The binder covers a surface of bacterial arsenate reductase made mostly of beta strands, where methionine, isoleucine and leucine side chains form a hydrophobic patch bordered by charged residues and accessible backbone.

Target sequence: MKMVIFYEKPGCATNTRQKALLRSAGCMILERNLLDHGMNRDELYSYLHDLSVSQWFNPNAPAITQGLIDPHAFSTSQALDALMREPILIRRPLMLIAGQKMCGFDQLKIEALLGQRLDARIDESCSSTSDHCA

Starting minibinder, 74 residues: MTPTERKRAKAEKGIYKELAAYERGRAAGKSPATLRRLLKRLMRAIAEHQKYGSTSFDESALFDRLKAVVIPNQ

Here is the predicted structure of the unmutated complex.
Amino acid sequence: MKMVIFYEKPGCATNTRQKALLRSAGCMILERNLLDHGMNRDELYSYLHDLSVSQWFNPNAPAITQGLIDPHAFSTSQALDALMREPILIRRPLMLIAGQKMCGFDQLKIEALLGQRLDARIDESCSSTSDHCA
Amino acid sequence: MTPTERKRAKAEKGIYKELAAYERGRAAGKSPATLRRLLKRLMRAIAEHQKYGSTSFDESALFDRLKAVVIPNQ
């Protein structure tokens, strides 16, 4: 059994389904509210740095869907400042799993790290046009 | 306090107990087999607590100590 650190938005249906997939694979989930995560800037960066800056952002956050914030317009430093100030902007989940920090639920990468497939019956994609996993 | 709240509080005390035991064993340089047994006890205590409501950890100090257990130090 592996313990997984899972930073989520409490009550998010997508995060709930993702945790169910991990639990069905034999993981124990240590959950934290991402909106009150307690990380410093460097620790947040350690989950994000393998992605391009625009990929750090929750595309369903209201400020982004309303066009108030453009994720493609940020430098690294500006993006970290914005994400630290408004955690709702952070792409979810942030995870520590099998010694790896990641941002987003990359099922193929997770399956490779765990050495097993996840239960596809639980996997439910968010529609890109539907109401918010914000 | 409701029965569920009492069970959750008792389970949380169990997490602190087993976490401290793991941390002491680690500091004392106990064998890998001993540390695996202590870790299994800690994981059982966490699972018990998670039966009784929200699984989110609000206490930063407890969460930081648990995160230190999860991060490989090898």
């Amino acid at each position: 059994m592996k313990m997984v650190i899972f930073y989520e938005k409490p009550g998010c249906a997508t995060n709930t389904r993702q945790k169910a997939l991990l639990r069905s694979a034999g993981c124990m989930i240590l959950e934290r509210n991402l909106l009150d995560h307690g990380m410093n800037r460097d620790e947040l960066y350690s989950y994000l740095h393998d992605l391009s800056v625009s990929q750090w952002f929750n595309p369903n956050a209201p400020a982004i869907t309303q066009g108030l914030i453009d994720p493609h317009a940020f430098s690294t430093s500006q993006a970290l400042d914005a994400l630290m100030r408004e955690p709702i902007l952070i792409r979810r989940p942030l995870m520590l799993i099998a010694g790896q920090k990641m941002c987003g639920f990359d099922q193929l990468k997770i399956e490779a790290l765990l050495g097993q497939r996840l239960d596809a019956r639980i996997d439910e994609s968010c529609s890109s046009t539907s109401d918010h996993c914000a | 306090m409701t029965p569920t709240e009492r069970k959750r509080a008792k389970a949380e005390k169990g997490i602190y107990k087993e976490l401290a035991a793991y941390e002491r064993g680690r500091a004392a340089g106990k064998s890998p087999a001993t540390l695996r047994r202590l870790l299994k006890r800690l994981m059982r205590a966490i699972a018990e607590h998670q039966k009784y409501g929200s699984t989110s950890f609000d206490e930063s100090a407890l969460f930081d100590r648990l995160k230190a257990v999860v991060i490989p130090n090898q």

Every structure and binding effect described here is computed, and none has been measured.

At the start, the binder's second helix lies against target M1, M3, M28 and L30, a loop runs along target E31 and R32, and the third helix covers the area around target I5 and L96. Each design makes one or more swaps in the template, meaning the best design so far.

Problem: Is the M43Y swap predicted to weaken or strengthen the binder's association with the target?

Solution: Weaken it, severely. Binder M43, in the second helix, nestles among target M1, M3 and M28, whereas the tyrosine design cannot be placed reliably on the target. A broad, rigid ring probably fits this methionine cluster less well than a slender, flexible chain. The starting design remains the template.

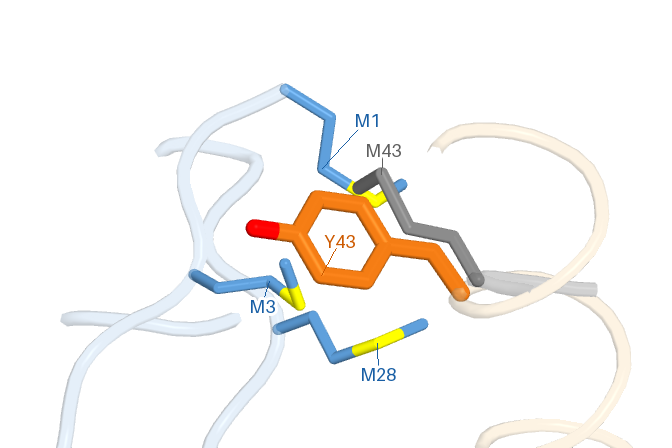
M43Y laid onto the earlier pose, with the old side chain gray, the new one orange, and target M1, M3 and M28 blue. Only one of the repeated predictions is pictured each time, with dashes for its possible hydrogen bonds; the description keeps to bonds found in a majority of the models.

Problem: If we introduce A20K, R24K and M43Q, should we expect the binder to improve?

Solution: No, expect a steep decline. In the template, binder A20 and R24 sit in the first helix with no lasting hold on the target, while M43 meets the methionine cluster. No dependable complex emerges after the swaps, so the contacts cannot show which is responsible. The template stays.

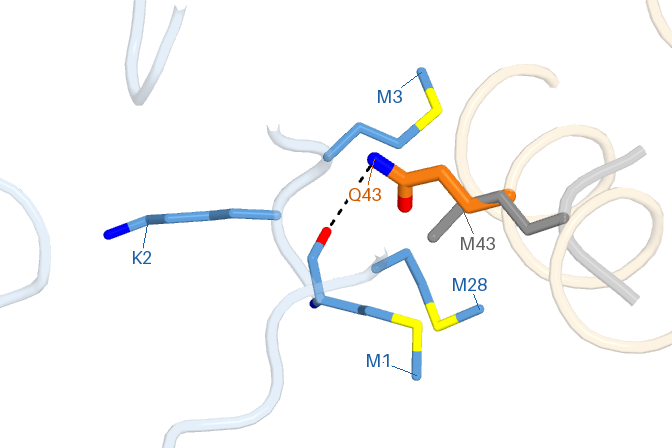
M43Q with target M1, K2, M3 and M28.

Problem: Do E59M, F63L, L66K and K67R together hurt or help predicted binding?

Solution: They hurt badly and are dropped. In the third helix, binder F63 lies against target I5, Y7, L30 and R32, and binder K67 rests on target I5 while forming a salt bridge with E43. Binder E59 and L66 only graze target R32 and L30, respectively. The new design has no trustworthy pose. Leucine may underfill the ring's space, or K66 may bring charge too near the hydrophobic patch.

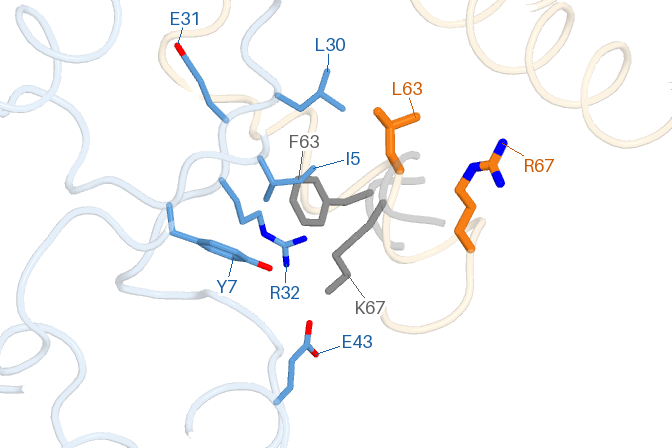
F63L and K67R laid onto the earlier pose, with target I5, Y7, L30, E31, R32 and E43.

Problem: Do M43A, Q50E, E59D and S60D leave modelled binding better or worse than the template's?

Solution: Far worse, so the template holds. Alanine removes most of the side chain that meets the methionine cluster. Binder Q50, which hydrogen-bonds to the target's I29 backbone, and S60, which bonds to target R32, both become acidic, and the marginal E59 gets shorter. With no clear docking position for this design, lost packing and added charge both remain possible causes.

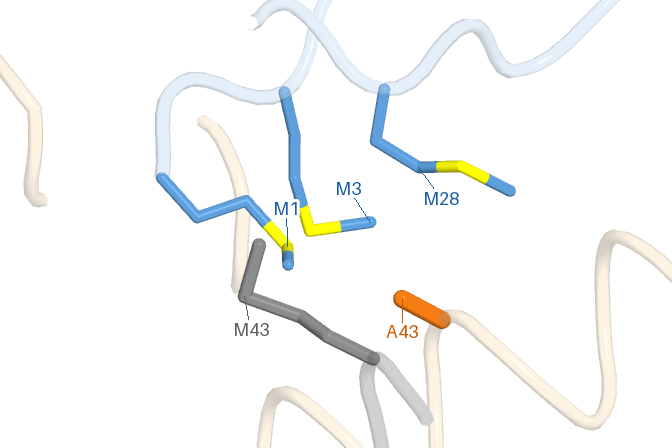
M43A with target M1, M3 and M28.

Problem: Is the association predicted to weaken or strengthen with A47T, E59M, S60N and V70F?

Solution: It weakens greatly, and nothing is kept. Binder V70, in the third helix, fits among target M3, I5 and L96, and binder S60 bonds to target R32. Binder A47 and E59 merely brush the surface. Phenylalanine may be too large for the valine's niche, but the resulting pose is too uncertain to confirm it.

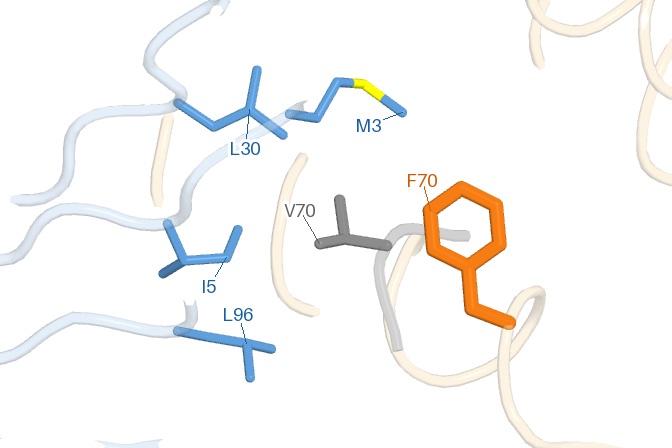
V70F laid onto the earlier pose, with target M3, I5, L30 and L96.

Problem: Should we expect an improvement from D58L, E59K and F63W?

Solution: Yes, expect a large one. Binder W63 covers target I5, L30 and R32 as phenylalanine does, though it misses Y7. Loop positions 58 and 59 give up their faint contact with target R32. Nearby, binder T55 gains packing against target L30, binder S56 now pairs backbone to backbone with target E31, and binder F57 loses its bond to target R32.

The larger ring may fill the site better, or the loop may settle more neatly along the strand, but no single swap can take the credit. This design becomes the template.

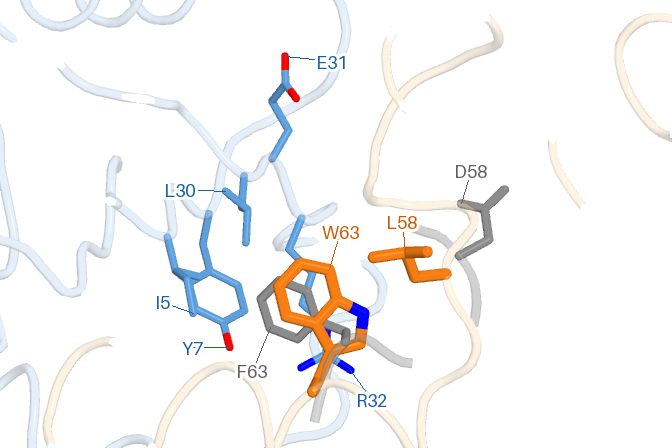
F63W and D58L with target I5, Y7, L30, E31 and R32.

Problem: Do Q50R, S56Y and I71T hurt or help computed binding?

Solution: They hurt. Binder R50 keeps the bond to the target's I29 backbone and adds a salt bridge to E31, but approaches the like-charged target R23. In the loop, binder Y56 trades backbone pairing with target E31 for a bond to E8 and broad packing from P10 to N33. Binder T71 scarcely reaches target L96 and G99, which isoleucine covers. Repulsion and these losses may outweigh the gains. The template is unchanged.

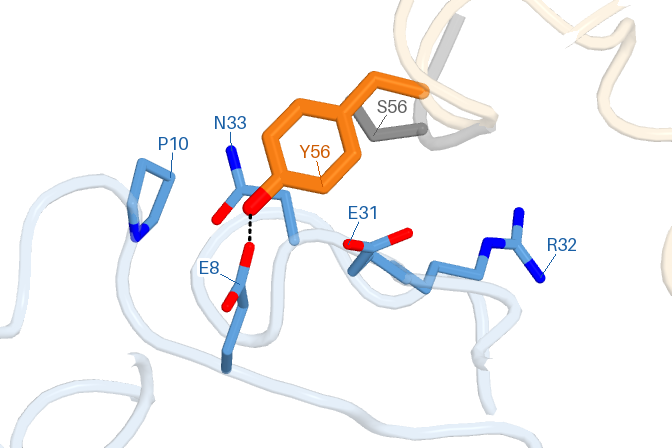
S56Y with target E8, P10, E31, R32 and N33.

Problem: With L39A, T55I and V70L, is predicted binding better or worse than the template's?

Solution: Much worse, and the swaps are discarded. Binder A39 loses a light touch on target M3. Binder I55 lies against target L30 and E31 and bonds to R32 through its backbone, but lacks the hydroxyl that binds the target's E31 backbone. Binder L70 only skims target M3 and L30 in place of valine's snug fit. Either the missing hydroxyl or the poorer fit could matter.

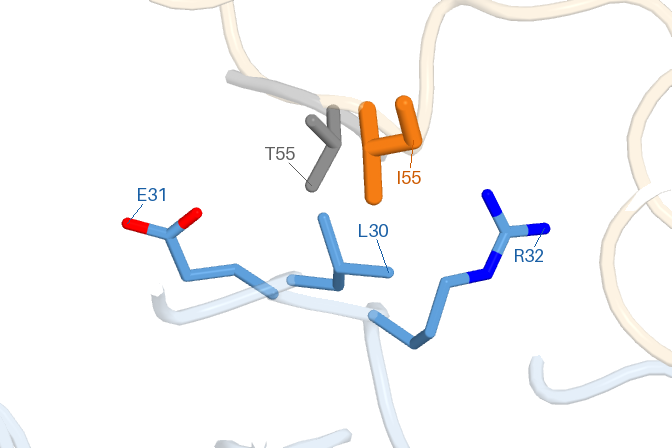
T55I with target L30, E31 and R32.

Problem: Does I46K weaken or strengthen the modelled association?

Solution: It weakens it. Binder I46, in the second helix, rests on target M28 and L30. Lysine keeps the L30 contact and forms a salt bridge with target E31, but sits near target R23. The pose shifts and new contacts appear, while binder M43 leaves target M1 and M3 and binder Q50 loses its bond to target I29. The salt bridge apparently does not repay the disturbance, and I46 stays.

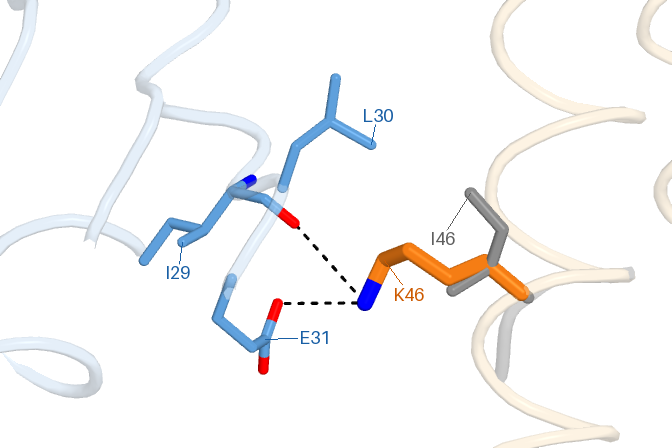
I46K with the old binder laid onto the new pose, beside target I29, L30 and E31.

Problem: If we introduce M43Q alone, should we expect the binder to improve?

Solution: Yes, improvement is expected. Glutamine still lies against target M3 and M28, and it replaces packing on M1 with a hydrogen bond to that residue's backbone. It seems to suit this spot by combining methionine's slender shape with a polar tip. Its earlier decline alongside A20K and R24K may reflect those swaps or the older template. Q43 is carried forward.

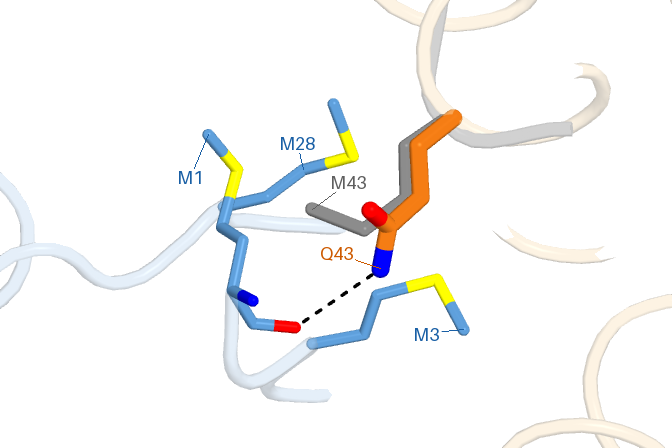
M43Q with target M1, M3 and M28.

Problem: Are A47I, L58A and K59Q predicted to hurt or help binding?

Solution: Hurt, by a wide margin. Binder I47 makes fuller contact with target M28, but the loop loosens. Position 58 loses its backbone bond to target R32, position 59 drifts out of reach, binder S54 leaves target E31, and binder T55 loses its hold on target L30 and R32. These losses plausibly outweigh the extra packing at binder I47 and W63. The template stands.

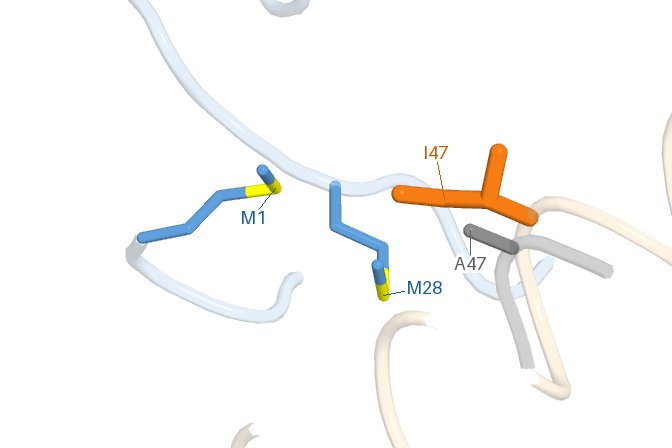
A47I with target M1 and M28.

Problem: Does V70L by itself leave computed binding better or worse?

Solution: Far worse. Valine sits among target M3, I5 and L96, while leucine only grazes M3 and L30. The second helix is affected too: binder Q43 loses its contacts with target M1 and M28, and binder I46 leaves target L30. The site seems to need a compact side chain, with even one extra carbon unsettling the interface. V70 stays.

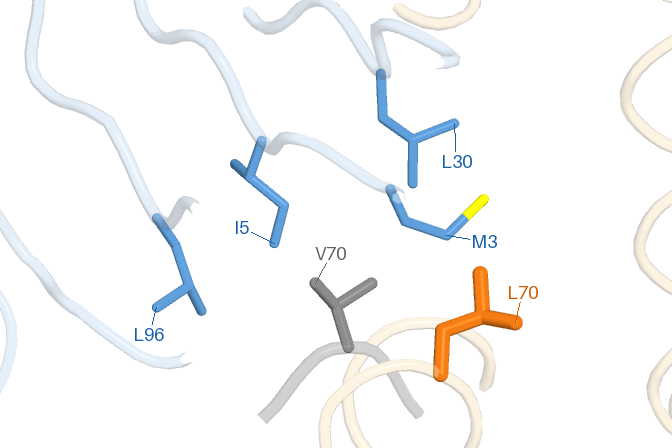
V70L with target M3, I5, L30 and L96.

Problem: Do P3E, H49F, F57D and P72A weaken or strengthen the predicted association?

Solution: They strengthen it. These positions lie in the first helix, second helix, loop and third helix, respectively, and none touches the target consistently before or after. Elsewhere, binder L39 settles onto target M3, and binder S54 and S56 gain hydrogen bonds to target E31, with S54 giving up its packing there. Binder I46 leaves target L30, and binder W63 loses a bond to target Y7. The effect is presumably indirect, and the contacts do not reveal its source. All four swaps join the template.

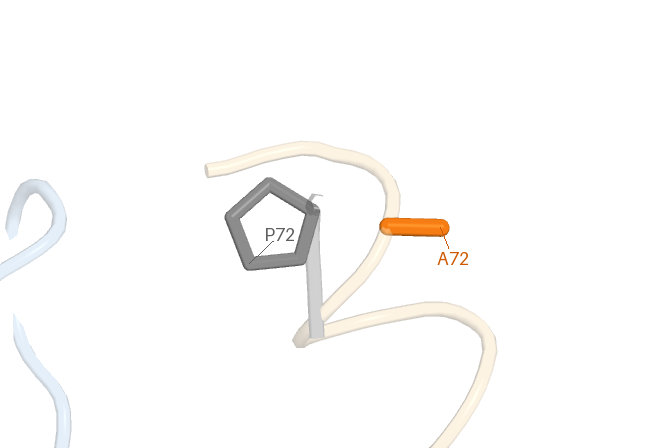
P72A with the old binder laid onto the new pose and no target residue close enough to draw.

Problem: Should we expect K67P to improve the binder?

Solution: No, expect a sharp decline. Binder K67 lies on target I5 and pairs its charge with target E43, and with proline no convincing complex emerges. Proline cannot form that salt bridge and lacks the backbone NH that a helix uses, so it may also distort the third helix. K67 is retained.

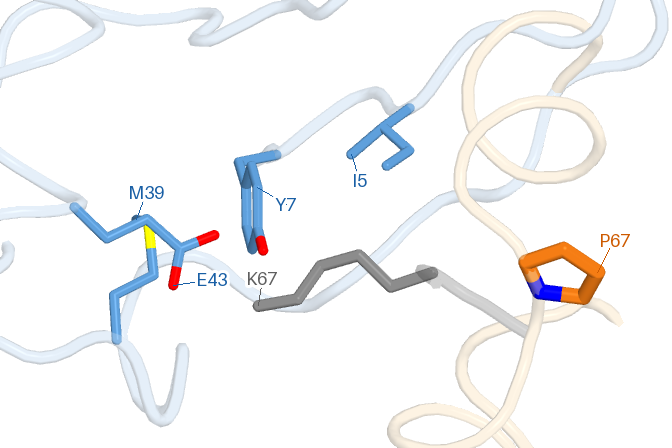
K67P laid onto the earlier pose, with target I5, Y7, M39 and E43.

Problem: Do S60A, K67E, I71W and Q74R hurt or help modelled binding?

Solution: They hurt. Binder E67 still touches target I5 but loses the salt bridge to E43. At the binder's tail, R74 retains contact with target G99 but gives up glutamine's packing on L96 and its bonds to the backbone of M3, A98 and G99. Binder A60 loses a faint touch on target R32, and the loop sheds hydrogen bonds. Binder W71 gains packing on target L96 and G99, apparently too little to offset the polar losses. The template is kept.

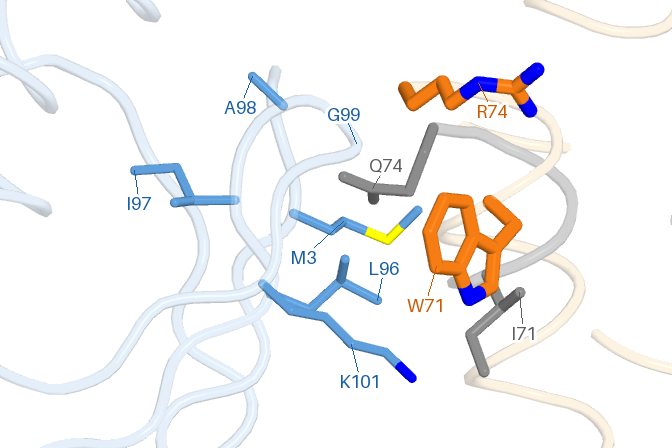
Q74R and I71W with target M3, L96, I97, A98, G99 and K101.

Problem: Do I46V, A47G, Q50Y and V70M leave predicted binding better or worse than the template's?

Solution: Much worse, so none is adopted. Binder positions 46 and 47 meet target M28 much as before. Binder Y50 keeps the bond to target I29 and adds packing around it, and binder M70 reaches target V4 as well as M3 and I5. However, binder L39 and Q43 lose packing on target M3 and M28, respectively, and binder T55 loses its bond to target R32. Larger side chains may displace their neighbours, or glycine may loosen the helix.

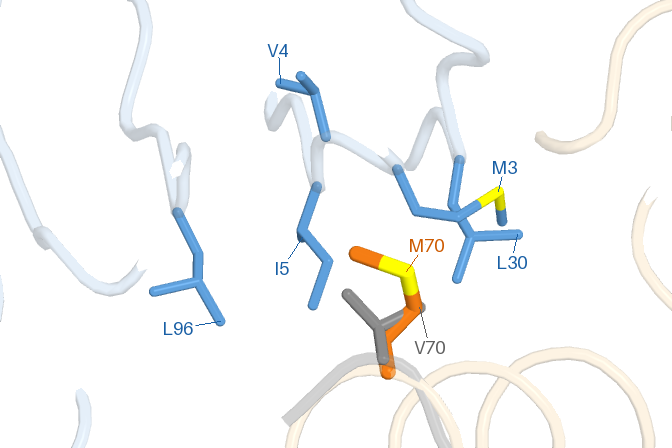
V70M with target M3, V4, I5, L30 and L96.

The best design overall carries P3E, M43Q, H49F, F57D, D58L, E59K, F63W and P72A. Its interface is modelled with confidence, and it is predicted to bind far better than the start.

Final sequence: MTETERKRAKAEKGIYKELAAYERGRAAGKSPATLRRLLKRLQRAIAEFQKYGSTSDLKSALWDRLKAVVIANQ

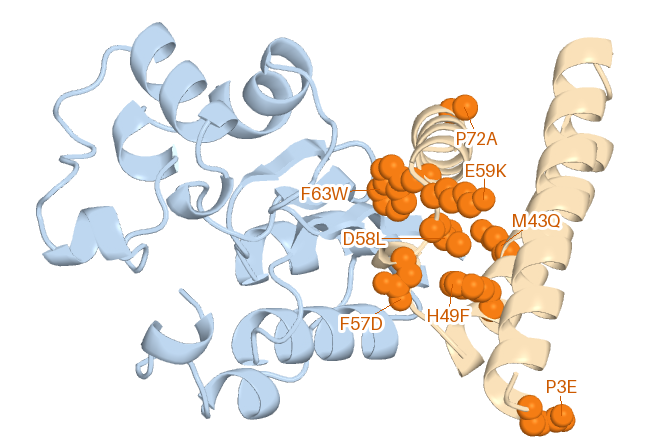
The whole final complex, with the target pale blue, the binder pale orange, and side chains that differ from the start as orange spheres.

The predictions favor a binder that fits the hydrophobic patch closely and hydrogen-bonds to the backbone around it. In the second helix, that means a slender, polar-tipped Q43 at the methionine cluster, hydrophobic L39 and I46 on target M3 and M28, and a neutral Q50 at the target's I29 backbone. In the loop, the small hydroxyl-bearing S54, T55 and S56 follow the target strand at E31 and R32. The third helix does best with a large aromatic at 63 over target I5 and L30, lysine at 67 facing target E43, and compact valine at 70, while the tail's Q74 bonds to backbone near target G99.

Single swaps support the preferences at binder positions 43, 46, 67 and 70, and the rest are inferred from combined swaps and contacts. The predictions argue against a bulky ring at 43, a positive charge at 46, proline at 67, a larger side chain at 70, and extra packing that comes at the cost of the loop's hydrogen bonds.